The target is a RanBD1 domain-containing protein from Agaricomycetes.

Target sequence: MRVKKRQINPAYKVDTTTVVLTGEEDEETIHQVLGKLYVLLLPQNKWTERGTGQLRLNVRRFGGGGARLLMRKEAVLTVILDVTLFPGMKCFLAQDPRYIRFNAIEEGVTIHYSLRW

Starting antibody Fv, numbered sequentially along each chain: VH: QVQLVQSGGEVKKPGASVKVSCKASGYTDDFAFYSWVRQAPGQGLEWMGWIYPLSGTTNYEQKFQGRVTMTTDTSTGTAYMELRSLTSDDTAVYYCARTGFESDDPHNDGLLTVWGQGTTVTVSS VL: DIQLTQSPDSLAVSLGERATINCKSSQSLYDSDNKINYLAWYQQKPGQPPKLLIYWASKRASGVPDRFSGSGSGTDFTLTISSLQAEDVAVYYCQQSYNGIYTFGGGTKVDIK

All structures and binding outcomes here are computed, and none has been checked by experiment.

## VL position 100

What does VL G100L do to binding? The variant is predicted to bind far worse than the starting design. In CDR-L3, Gly100 forms a backbone-to-backbone hydrogen bond with target Gln44, whereas leucine yields no reliable model of the complex. The loop may need glycine's small size or flexibility.

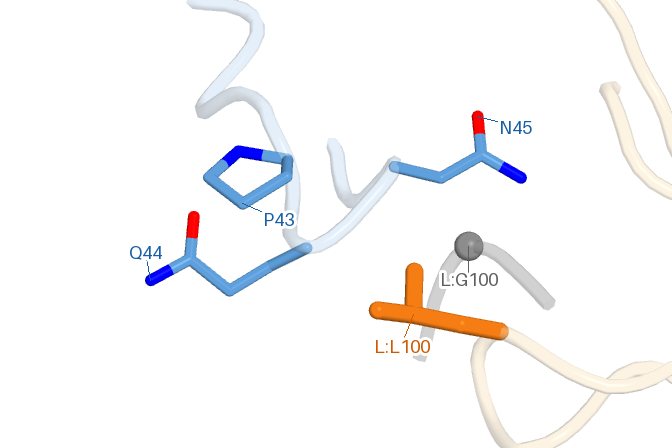
VL G100L beside target Pro43, Gln44 and Asn45, with the old side chain gray, the new one orange and target residues blue. Only one of the repeated predictions is pictured each time, with dashes for its possible hydrogen bonds; a bond that most other predictions lack is treated as absent in the text.

## VH positions 52, 104 and 109

How does VH Y52F + D104K + D109R fare? It underperforms heavily in silico and cannot be placed with confidence. Originally, VH Tyr52 touches target Leu40 and His112, VH Asp104 hydrogen-bonds to the target backbone, and VH Asp109 forms a salt bridge with target Arg101. Facing Arg101 with another arginine could cause repulsion, though no replacement is tested alone.

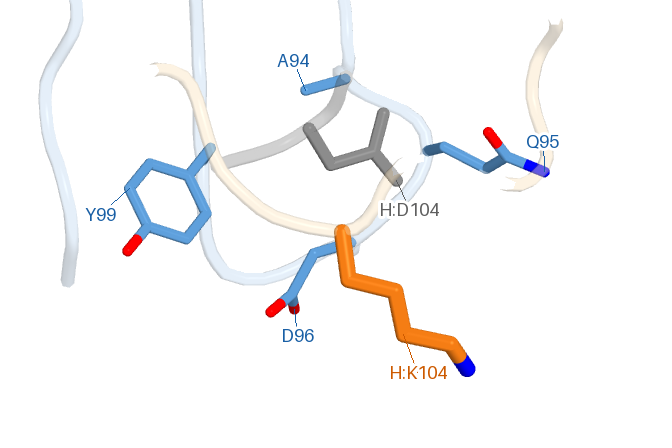
VH D104K near target Ala94, Gln95, Asp96 and Tyr99.

## VH position 27

What follows from VH Y27S in CDR-H1? Predicted binding is about unchanged, and the starting design remains the current lead. Tyrosine lies against target Phe92, Ala94 and Gln95 and hydrogen-bonds to the Leu93 backbone, while serine makes no lasting contact. These interactions appear dispensable.

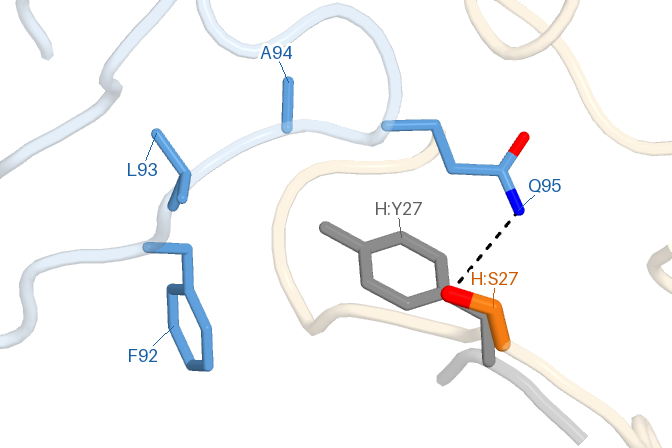
VH Y27S with target Phe92 through Gln95.

## VH position 106

How does CDR-H3 respond to VH P106F? The variant ties with the current lead in silico and is set aside. Both residues rest against target Tyr38, Trp47 and Tyr99, but phenylalanine loses target Ser114 and shifts a backbone hydrogen bond from Trp47 to Tyr99. This aromatic patch seems to accept either nonpolar ring.

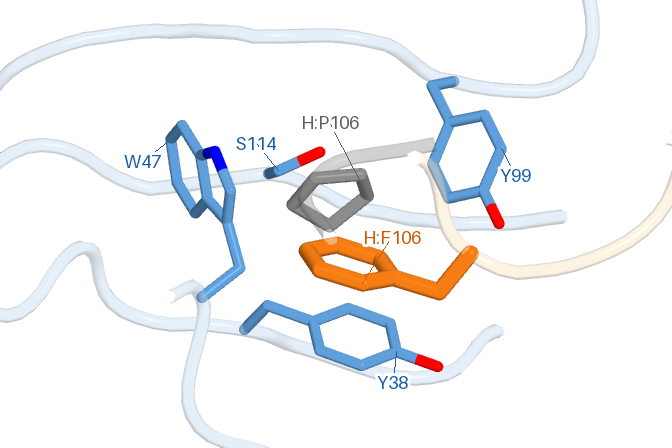
VH P106F among target Tyr38, Trp47, Tyr99 and Ser114, with the old binder overlaid on the new pose.

## VH position 105, VL positions 31 and 98

What comes of VH D105G + VL D31E + VL Y98T? Modelled binding holds level, so none is kept. VH Asp105 only grazes target Tyr99, while glycine bonds to it through its backbone. VL Glu31 preserves the negative charge and the salt bridge to target Lys46, but VL Thr98 loses tyrosine's backbone hydrogen bond to that lysine. Gains and losses may cancel.

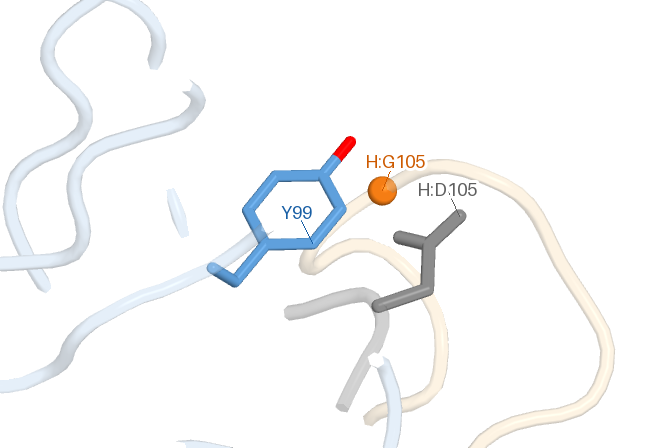
VH D105G next to target Tyr99.

## VL position 100 again

What about an aromatic residue, with VL G100Y? This variant is predicted to bind much worse. Like leucine, tyrosine gives no trustworthy pose. Two different bulky residues now suggest that the backbone approach to target Gln44 leaves little room.

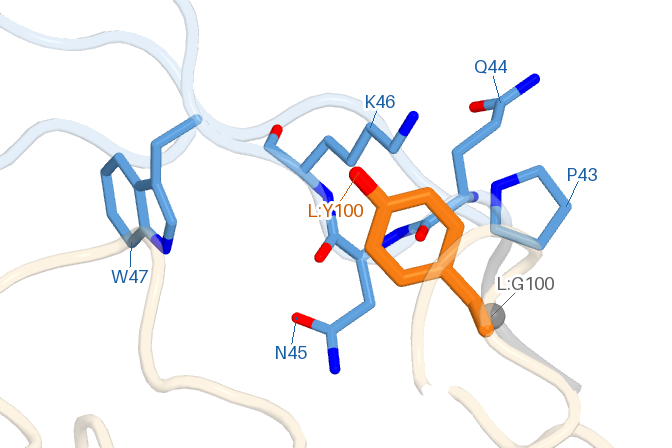
VL G100Y overlaid on the earlier pose, with target Pro43 through Trp47.

## VH position 104

What happens when VH D104F exchanges a charge for a ring? The variant outperforms in silico and becomes the current lead. Aspartate hydrogen-bonds to the backbone of target Gln95 and Asp96; phenylalanine instead settles against target Phe92 and Arg101, and VH Phe101 also reaches Phe92. An aromatic face suits both another ring and arginine's flat guanidinium group, which may outweigh the lost bonds.

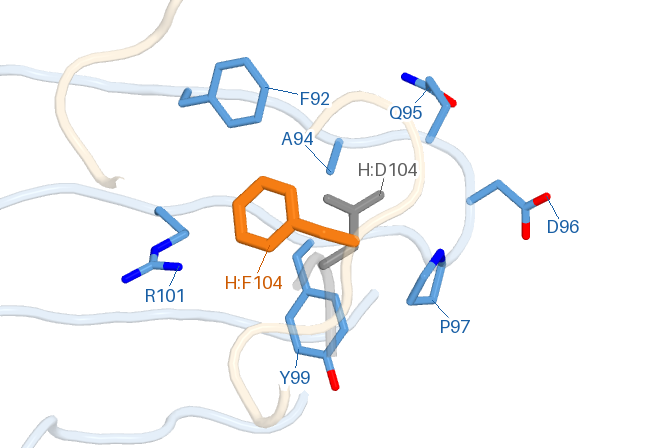
VH D104F with target Phe92, Gln95, Asp96 and Arg101.

## VH positions 104 and 107, VL position 99

Where does VH F104V + VH H107F + VL N99W land? It is predicted to bind worse than the current lead. VH Val104 gives up the ring's packing against target Phe92 and Arg101. VH Phe107 keeps target Trp47 and adds Tyr38, while VL residue 99 only brushes target Gln44 either way. The lost packing is a plausible cause, though it is not isolated.

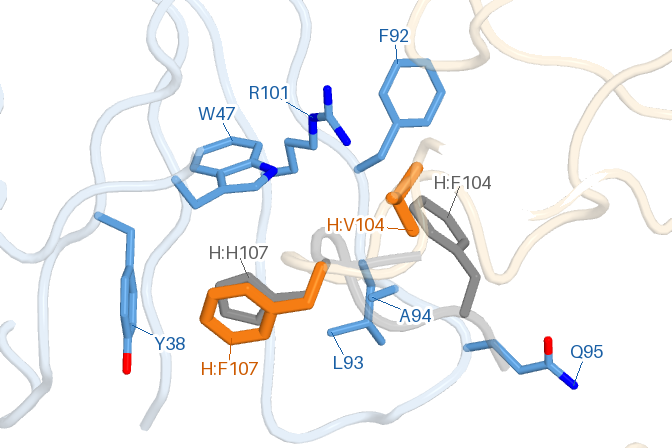
VH F104V + H107F near target Tyr38, Trp47, Phe92 and Arg101, with the old binder overlaid on the new pose.

## VH position 33

Does VH F33R in CDR-H1 shift the balance? Computed binding stays about the same, and the current lead stands. Phenylalanine contacts target Leu40, Leu42 and Asn45, whereas arginine only hydrogen-bonds to Asn45. That bond may compensate, or the ring may contribute little.

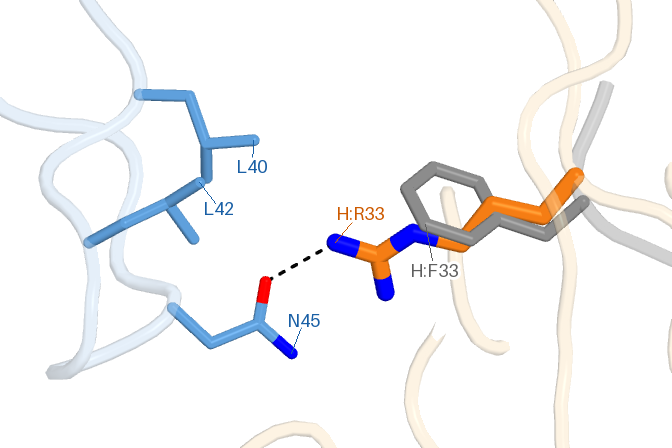
VH F33R facing target Leu40, Leu42 and Asn45.

## VH positions 29, 104 and 110

How does VH D29N + F104H + G110N compare? It is predicted to bind better, and all three replacements carry forward. VH Asn29 drops aspartate's contact with target Phe92, and VH residue 110 still only skims target Asn45. VH His104 keeps a ring against target Phe92, touches Ala94 and makes backbone hydrogen bonds to Asp96 and Arg101. A polar ring may suit this mixed surface, but the credit belongs to the combination.

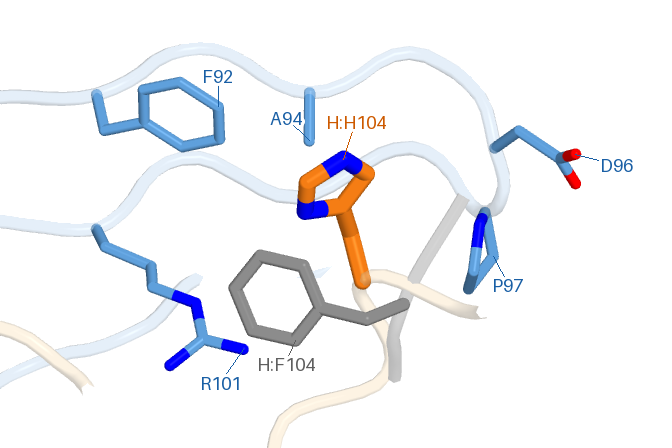
VH F104H amid target Phe92, Ala94, Asp96 and Arg101.

## VH position 33 again

What does an aliphatic side chain do in VH F33L? The variant outperforms the current lead in silico and takes its place. Phenylalanine rests on target Leu42 and Asn45, while leucine scarcely reaches Asn45. Meanwhile, VH Phe31 gains target Lys90 and Phe102, and VH Trp50 gains target Asn45, although VL loses hydrogen bonds to target Asn45 and Lys46. A smaller nonpolar residue may let its neighbors seat better.

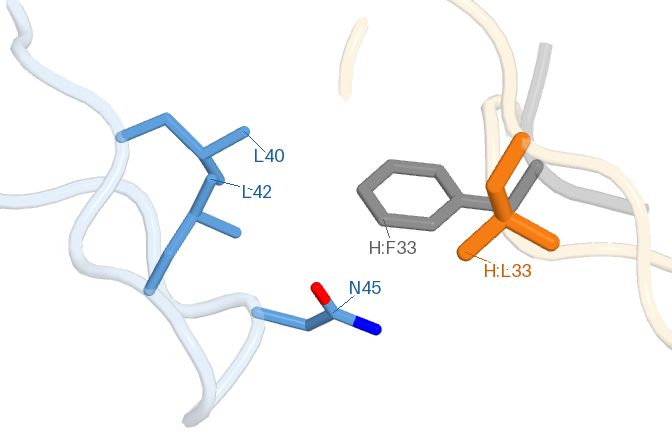
VH F33L beside target Leu40, Leu42 and Asn45.

## VH positions 29, 31 and 54

What is the effect of VH N29G + F31M + L54S? The variant is predicted to bind far worse. VH residue 29 hardly meets the target in either form. VH Met31 retains much of phenylalanine's footprint but trades target Lys90 for Asn103. In CDR-H2, Leu54 nestles against target Lys90, Asn103 and His112, whereas serine offers only a hydrogen bond to Asn103. Reduced nonpolar packing at either site could be responsible.

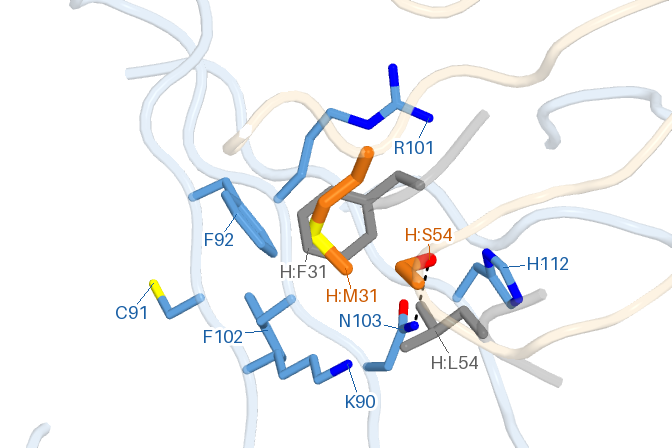
VH F31M + L54S with target Lys90, Phe92, Arg101, Asn103 and His112.

## VH positions 52, 54 and 106

How does VH Y52V + L54S + P106A turn out? It underperforms by a wide margin in silico, with no dependable pose. In the current lead, VH Tyr52 spans target Leu40, Leu42, Asn45 and His112, VH Leu54 shares His112, and VH Pro106 meets target Trp47, Tyr99, Arg101 and Ser114. Shrinking all three probably removes too much packing, though their shares are unknown.

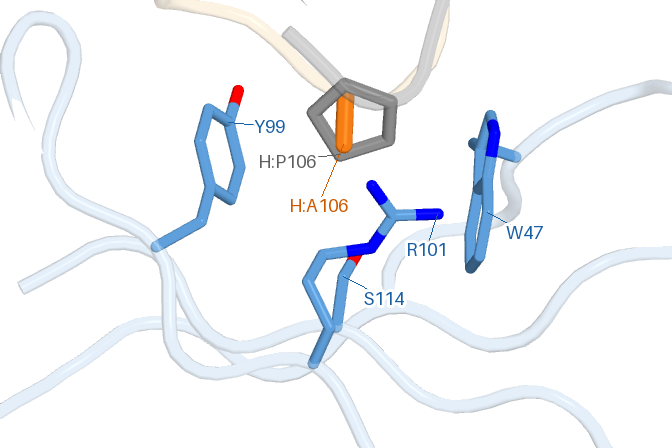
VH P106A overlaid on the earlier pose, near target Trp47, Tyr99, Arg101 and Ser114.

## VH position 107

What does VH H107F do alone? It makes little predicted difference and is not adopted. Histidine leans on target Trp47, and phenylalanine adds Tyr38 without evident benefit. This suggests that the earlier combination containing H107F suffered from its other replacements, although the background differs.

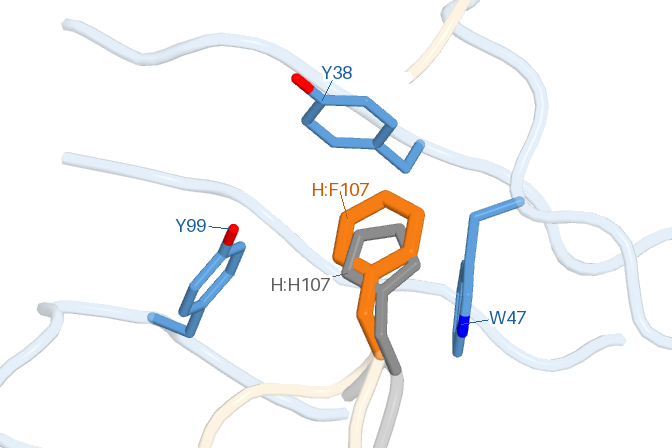
VH H107F against target Tyr38, Trp47 and Tyr99.

## VH position 31

What changes with VH F31L? The variant is predicted to bind worse. Phenylalanine covers target Lys90, Phe92, Arg101 and Phe102, while leucine holds only Arg101, and VH Leu54 loses target His112. Hydrophobicity alone seems insufficient, as bridging these strands probably takes more reach.

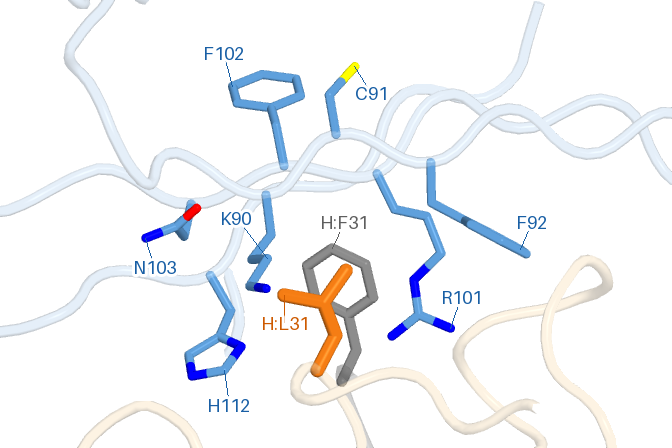
VH F31L near target Lys90, Phe92, Arg101 and Phe102.

## VH position 50

How does VH W50I in CDR-H2 perform? It underperforms in silico, so tryptophan stays. The indole lies against target Pro43 and Asn45, while isoleucine has no stable contact. VH Tyr52 and Asn59 also lose their packing on this stretch, suggesting that the broad ring supports its neighbors.

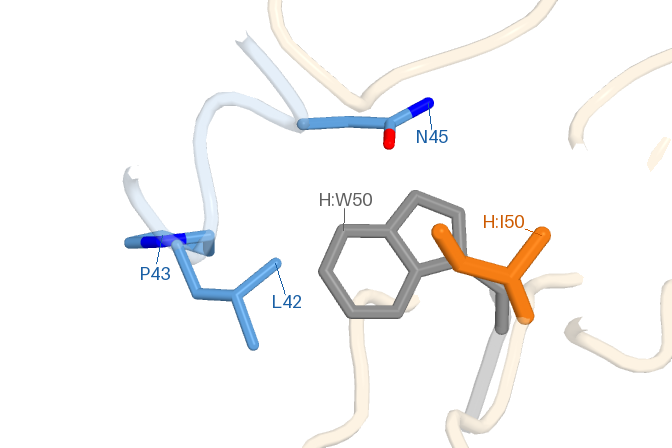
VH W50I by target Leu42, Pro43 and Asn45.

## What the predictions favor

The best design overall carries VH D29N + F33L + D104H + G110N and is predicted to bind far better than the start, with a confidently modelled interface.

Final sequence: VH: QVQLVQSGGEVKKPGASVKVSCKASGYTNDFALYSWVRQAPGQGLEWMGWIYPLSGTTNYEQKFQGRVTMTTDTSTGTAYMELRSLTSDDTAVYYCARTGFESHDPHNDNLLTVWGQGTTVTVSS VL: DIQLTQSPDSLAVSLGERATINCKSSQSLYDSDNKINYLAWYQQKPGQPPKLLIYWASKRASGVPDRFSGSGSGTDFTLTISSLQAEDVAVYYCQQSYNGIYTFGGGTKVDIK

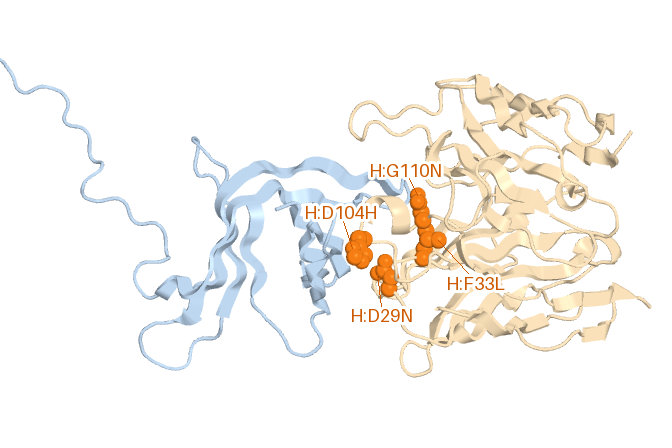
The final complex, with the target pale blue, the binder pale orange and side chains that differ from the start as orange spheres.

The predictions favor broad rings at VH 31, across target Phe92 and Arg101, and at VH 50, against target Pro43 and Asn45. VH Tyr52, VH Leu54 and the acidic VH Asp109 opposite target Arg101 also look worth keeping, though that evidence comes from combined replacements.

At VH 104, the models prefer a ring, with histidine in the best combination. VH 106 accepts proline or phenylalanine against target Trp47 and Tyr99, VH 107 accepts histidine or phenylalanine, and VH 33 does best with leucine. The predictions argue against bulk at VL Gly100, against trimming the main packing residues and, more tentatively, against making VH 104 and 109 positively charged.